# Shaping a minibinder against an RloB family protein

The target is an RloB family protein from Xanthocytophaga flavus, and the sequence used here may be a single domain of it. Its binding site spans several helices and neighbouring loops, mixing aromatic and aliphatic side chains with lysines and arginines.

Target sequence: MRRQNRGYKRGEPFRDARIFVIICEGTKREPEYFRFFQQFTRRIQIRIAEPYKGSAPTHFLERAQKYDEEIGIGDDDRLWFVSDVDRWKEETFRDIAHVCAEHPNWNLAISHPCFEVWLYMHFWDIRDCLAHSPEDYKQVLNEKITGGYYVATFAPHIKNAAAQARQTDTNPEHYMPDRGRTKLYQLAEEMLEFIGQDWETIQQRAVADLSVKRSKR

The starting minibinder, 71 residues long: MSIEEEVKTMSDEELEELSKELKEIVEEDEFSEAMYYIVGAIEHEIQLRGRNNEPVQRAAKALLEAVKKKQ

The structures and binding effects described here are model predictions, so experiments might tell a different story. Each step makes one or more replacements in the incumbent, the best binder so far.

## The central helix and its flanks

The first step pairs S32T with G40A. Binder Ser32, in a loop, grazes target Asp209, while Gly40, on the binder's central helix 3, brushes target Thr153 and His157. The variant is expected to bind about as well, so the incumbent stays. Ala40 rests against target Thr153 and Pro156, but losses elsewhere, including a backbone hydrogen bond to target His157, may offset this.

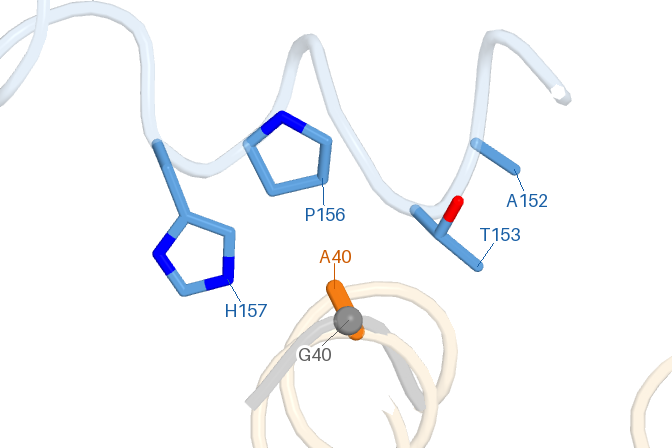
G40A beside target Thr153, Pro156 and His157, with the old residue gray, the new one orange and the target's residues blue. Only one of the repeated predictions is pictured each time, with dashes for its possible hydrogen bonds; the discussion ignores those that don't recur across predictions.

Next, E21M changes a helix 2 glutamate lying against target Lys213. Predicted binding is much the same, and the replacement is dropped. Methionine reaches target Lys213 and Arg214, but apparently gains little between these flexible, charged side chains.

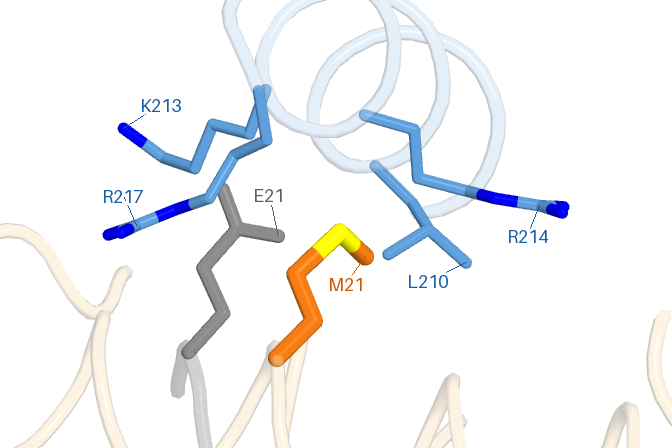
E21M near target Lys213 and Arg214.

Y36W and G40K enlarge two helix 3 residues. Binder Tyr36 sits against target Phe36 and Ala152, and Gly40 lies close to target Thr153 and His157. This design is expected to be a far weaker binder and is discarded. It cannot be placed reliably on the target, so its contacts are unknown. Crowding is plausible, though either replacement could be responsible.

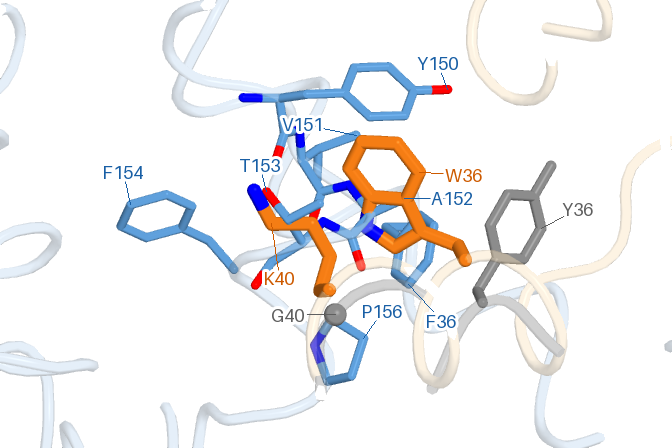
Y36W and G40K laid onto the earlier design's pose, near target Phe36, Ala152, Thr153 and Pro156.

E43D shortens a helix 3 glutamate that only skims target Thr146. No real change in binding is expected, and the incumbent stands. Aspartate keeps the charge and lightly touches target Ile145 and Thr146, probably too lightly to matter.

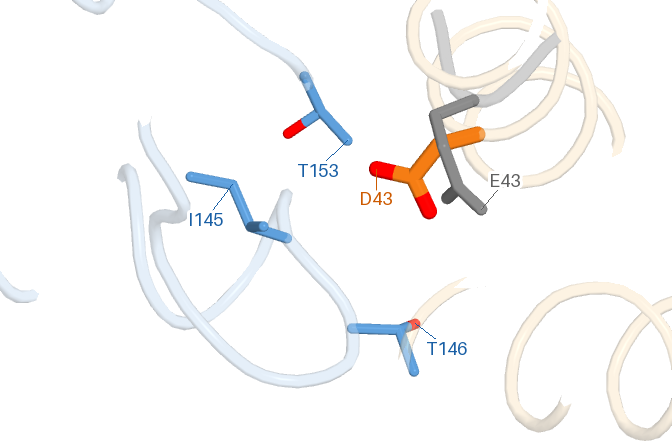
E43D beside target Ile145 and Thr146.

Y37H alters a helix 3 tyrosine that nestles among target Pro156, His157, Gln203 and Ala206 and hydrogen bonds to Gln203. The result is expected to be a comparable binder and is not kept. Histidine retains the hydrogen bond and meets target Phe40, Pro156, Trp199 and Ile202, suggesting that this pocket accepts different flat rings.

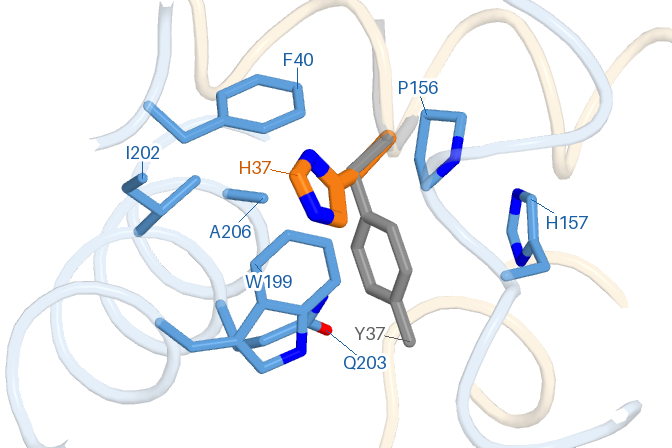
Y37H among target Phe40, Pro156, Trp199 and Gln203.

On helix 2, E14H replaces a glutamate that forms a salt bridge with target Arg214. Expected binding holds level, leaving the starting design in place. Histidine leans on target Arg217 instead, so either that contact compensates or the exposed bridge contributes little.

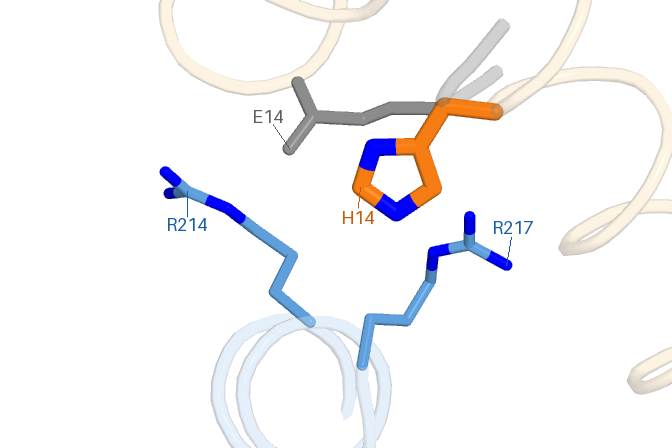
E14H with target Arg214 and Arg217.

## The hydrophobic pocket and its rim

The next step combines Y36I, Y37F and V67L. Binder Tyr36 touches target Phe36 and Ala152, Tyr37 occupies the pocket by target Gln203, and Val67, on helix 4, meets target Tyr150. The combination is expected to be a stronger binder and becomes the incumbent.

Ile36 now contacts target Phe36 and Phe40, and Leu67 stays on target Tyr150. Phe37 gives up the hydrogen bond and settles among target Phe40, Pro156, Trp199, Ile202 and Gln203. Nonpolar side chains probably suit this largely oily surface, although no single replacement can be credited.

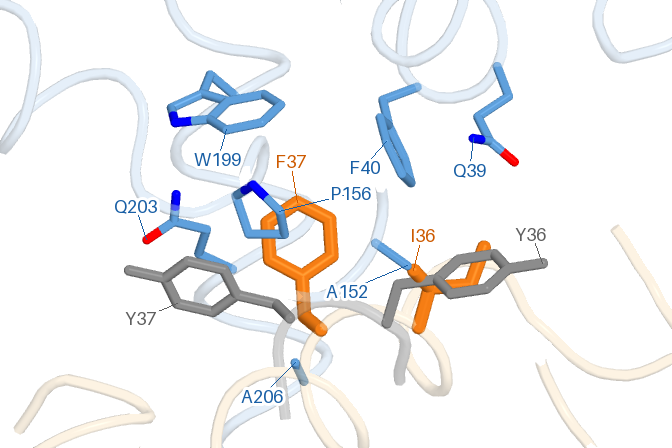
Y37F and Y36I near target Phe40, Pro156 and Trp199.

Further along helix 3 come A41F and H44R. Ala41 has no lasting contact in the incumbent, and His44 rests on target Phe123. A stronger binder is expected, and both replacements carry forward. The binder shifts, with Phe41 against target His157 and Gln203, and Arg44 spanning target Phe123, His157 and Asn160. Binder Glu21 and Glu24 gain salt bridges to target Arg214 and Arg217, respectively. The benefit may come from larger side chains covering the pocket's rim, from the new pose, or both.

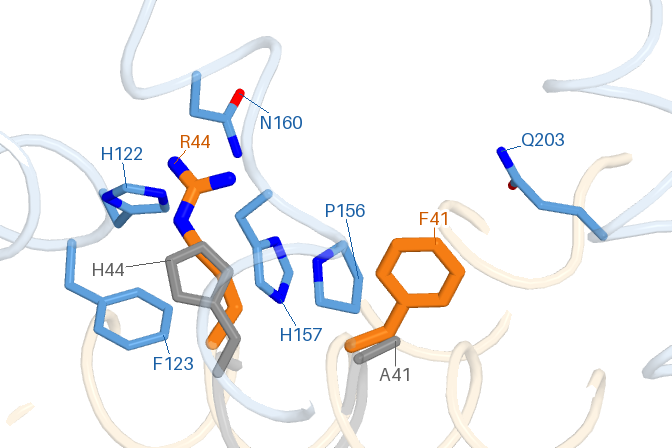
H44R and A41F near target Phe123, His157 and Asn160, with the old binder laid onto the new pose.

E21R, E33K and F37M follow together. Binder Glu21 pairs with target Arg214, Glu33 skims target Gln39, Phe40 and Arg205, and the binder's Phe37 fills the pocket. The variant is expected to be a much weaker binder and is set aside. Arg21 loses the salt bridge and sits near the like charge of target Arg217. Lys33 contacts target Gln39 and Phe40, while Met37 stays in the pocket but leaves target Phe36 and Gln203. Charge repulsion and loss of the ring are both plausible causes.

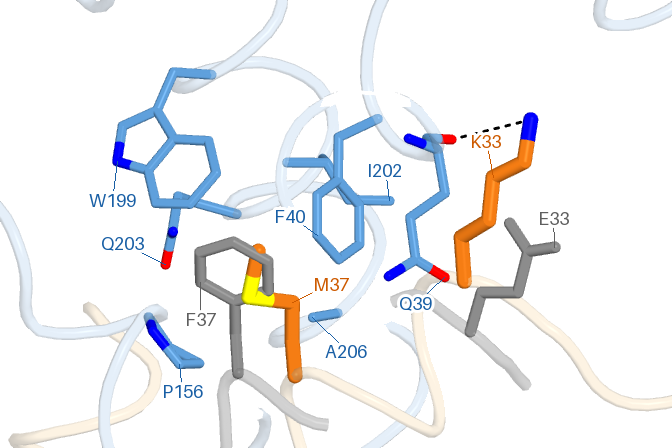
F37M and E33K near target Gln39, Phe40 and Trp199.

## Along the target's C-terminal helix

I3L and L18I change branching without changing size. Ile3, on binder helix 1, touches target Val207, and Leu18, on helix 2, just reaches target Leu210 and Arg214. This pair is expected to make a stronger binder and joins the incumbent. The pose shifts again: Leu3 covers target Ala206 and Val207, and Ile18 meets target Leu210. Binder Glu6 gains bonds to target Ser211 and Arg214, while the recently formed bridges from binder Glu21 and Glu24 disappear. A snugger fit along the target helix may explain the gain.

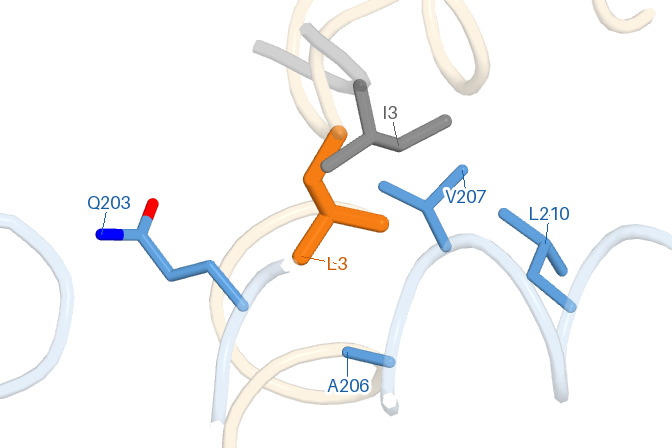
I3L beside target Ala206, Val207 and Leu210.

E33D and L64F come next. Binder Glu33 now lies against target Phe40 and Ile202, and Leu64, on helix 4, against target Tyr150. The expectation is a weaker binder, so neither is retained. Both positions keep their partners, with Asp33 adding a salt bridge to target Arg205 and Phe64 reaching target Thr153. These contacts do not explain the decline.

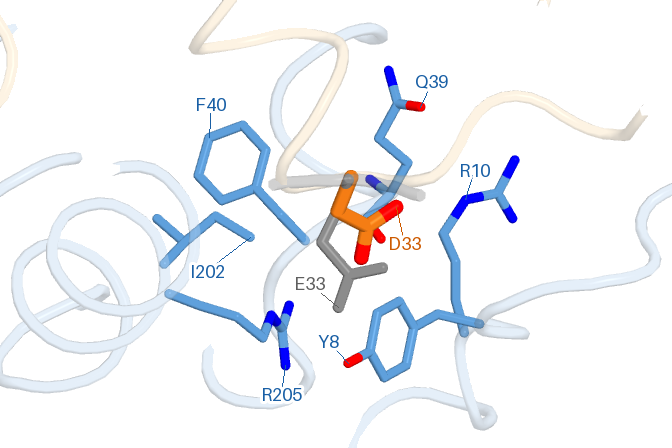
E33D near target Phe40, Ile202 and Arg205.

## The aromatic patch beside the pocket

This step makes F31I, S32M and R44F. In the binder's loop, Phe31 has no stable target partner and Ser32 grazes target Asp209, while on helix 3 Arg44 lies across target Phe123 and His157. The design is expected to be a far weaker binder, and the incumbent remains. Phe44 keeps those neighbours, but neither loop residue engages. The binder moves, and its Leu67 leaves target Tyr150. Position 44 may need a polar side chain, or the altered loop may unsettle the pose.

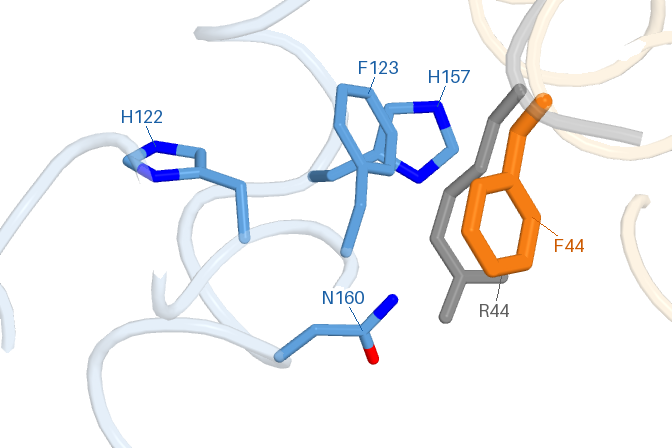
R44F beside target Phe123 and His157.

Q47T replaces a helix 3 glutamine that hydrogen bonds to the backbone of target Thr146. It is expected to give a stronger binder and is adopted. Thr47 sits against target Phe123 and Trp124, and binder Leu48 also reaches that tryptophan. Here the gain belongs to one replacement, probably because a compact side chain against aromatic rings is worth more than the lost hydrogen bond.

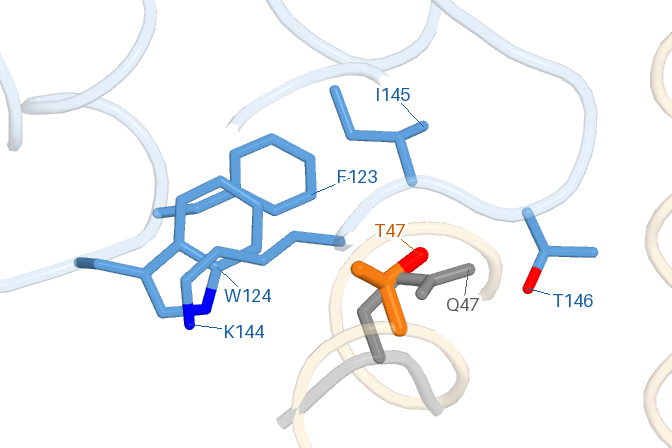
Q47T near target Phe123, Trp124 and Thr146.

## The binder's N-terminal helices and the rim

L3A, E27Q and F41V are tried together. Binder Leu3 contacts target Ala206 and Val207, Glu27 on helix 2 has no persistent partner, and Phe41 covers target Pro156 and His157. A much weaker binder is expected, and the variant is dropped. Ala3 only brushes the target, Val41 loses target Pro156, and binder Gln27 remains unengaged. Reduced hydrophobic contact at position 3, 41 or both is the likely cost.

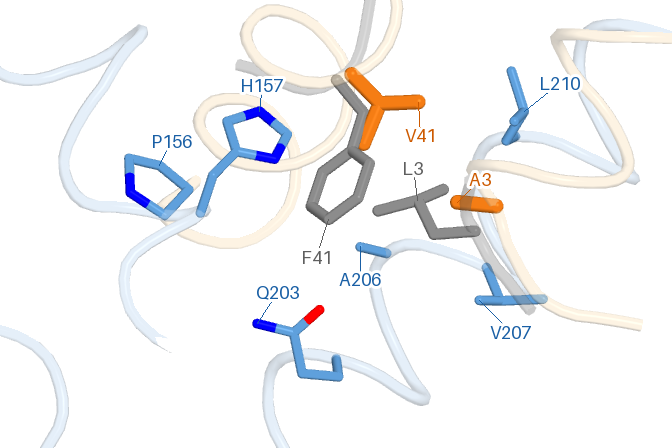
L3A and F41V near target Pro156, His157, Ala206 and Val207.

S2T and E17D alter binder Ser2, which skims target Val207, and binder Glu17, which forms a salt bridge with target Arg217. Binding is expected to be about equal, so the incumbent holds. Binder Thr2 remains marginal, and Asp17 touches target Arg217 without the bridge, suggesting that this pairing is dispensable.

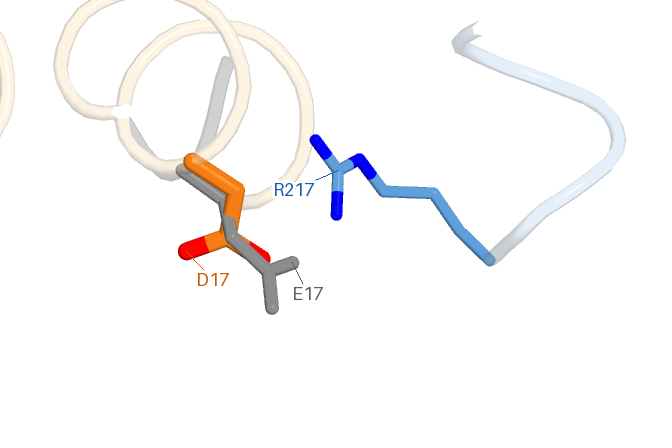
E17D beside target Arg217.

## The whole interface

The best design carries I3L, L18I, Y36I, Y37F, A41F, H44R, Q47T and V67L. It is expected to be a far stronger binder than the start, and its interface is modelled with confidence.

Final sequence: MSLEEEVKTMSDEELEEISKELKEIVEEDEFSEAMIFIVGFIEREITLRGRNNEPVQRAAKALLEALKKKQ

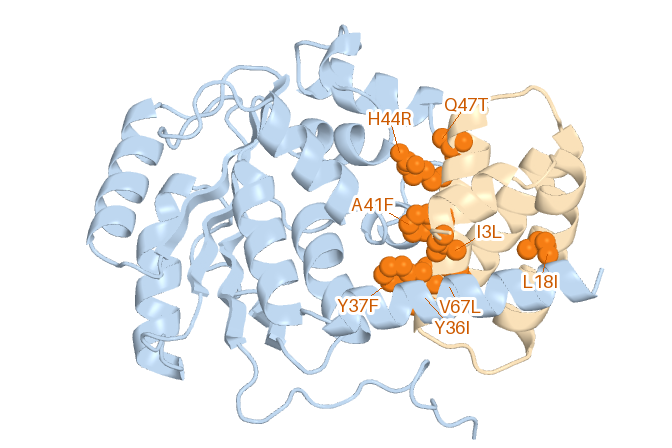
The final complex, with the target pale blue, the binder pale orange and side chains that differ from the start as orange spheres.

The predictions favor a mostly hydrophobic face on binder helix 3: Ile36 against target Phe36 and Phe40, an aromatic ring at 37 in the pocket by target Trp199, and Phe41 over target Pro156 and His157. Beyond these, they favor a long, polar Arg44 by target Phe123 and a compact Thr47 by target Trp124. Binder leucines at 3 and 67 support the flanks, on target Val207 and Tyr150 respectively, while binder glutamates at 6, 14, 17 and 33 complement the target's arginines.

The predictions argue against adding bulk at binder positions 36 and 40 together, placing positive charge opposite the target's basic C-terminal helix, shrinking residues 3 and 41, pairing Asp33 with Phe64, or combining Phe44 with an altered loop. These warnings, like every gain except Q47T, come from grouped replacements, so they apply most firmly to the combinations tried.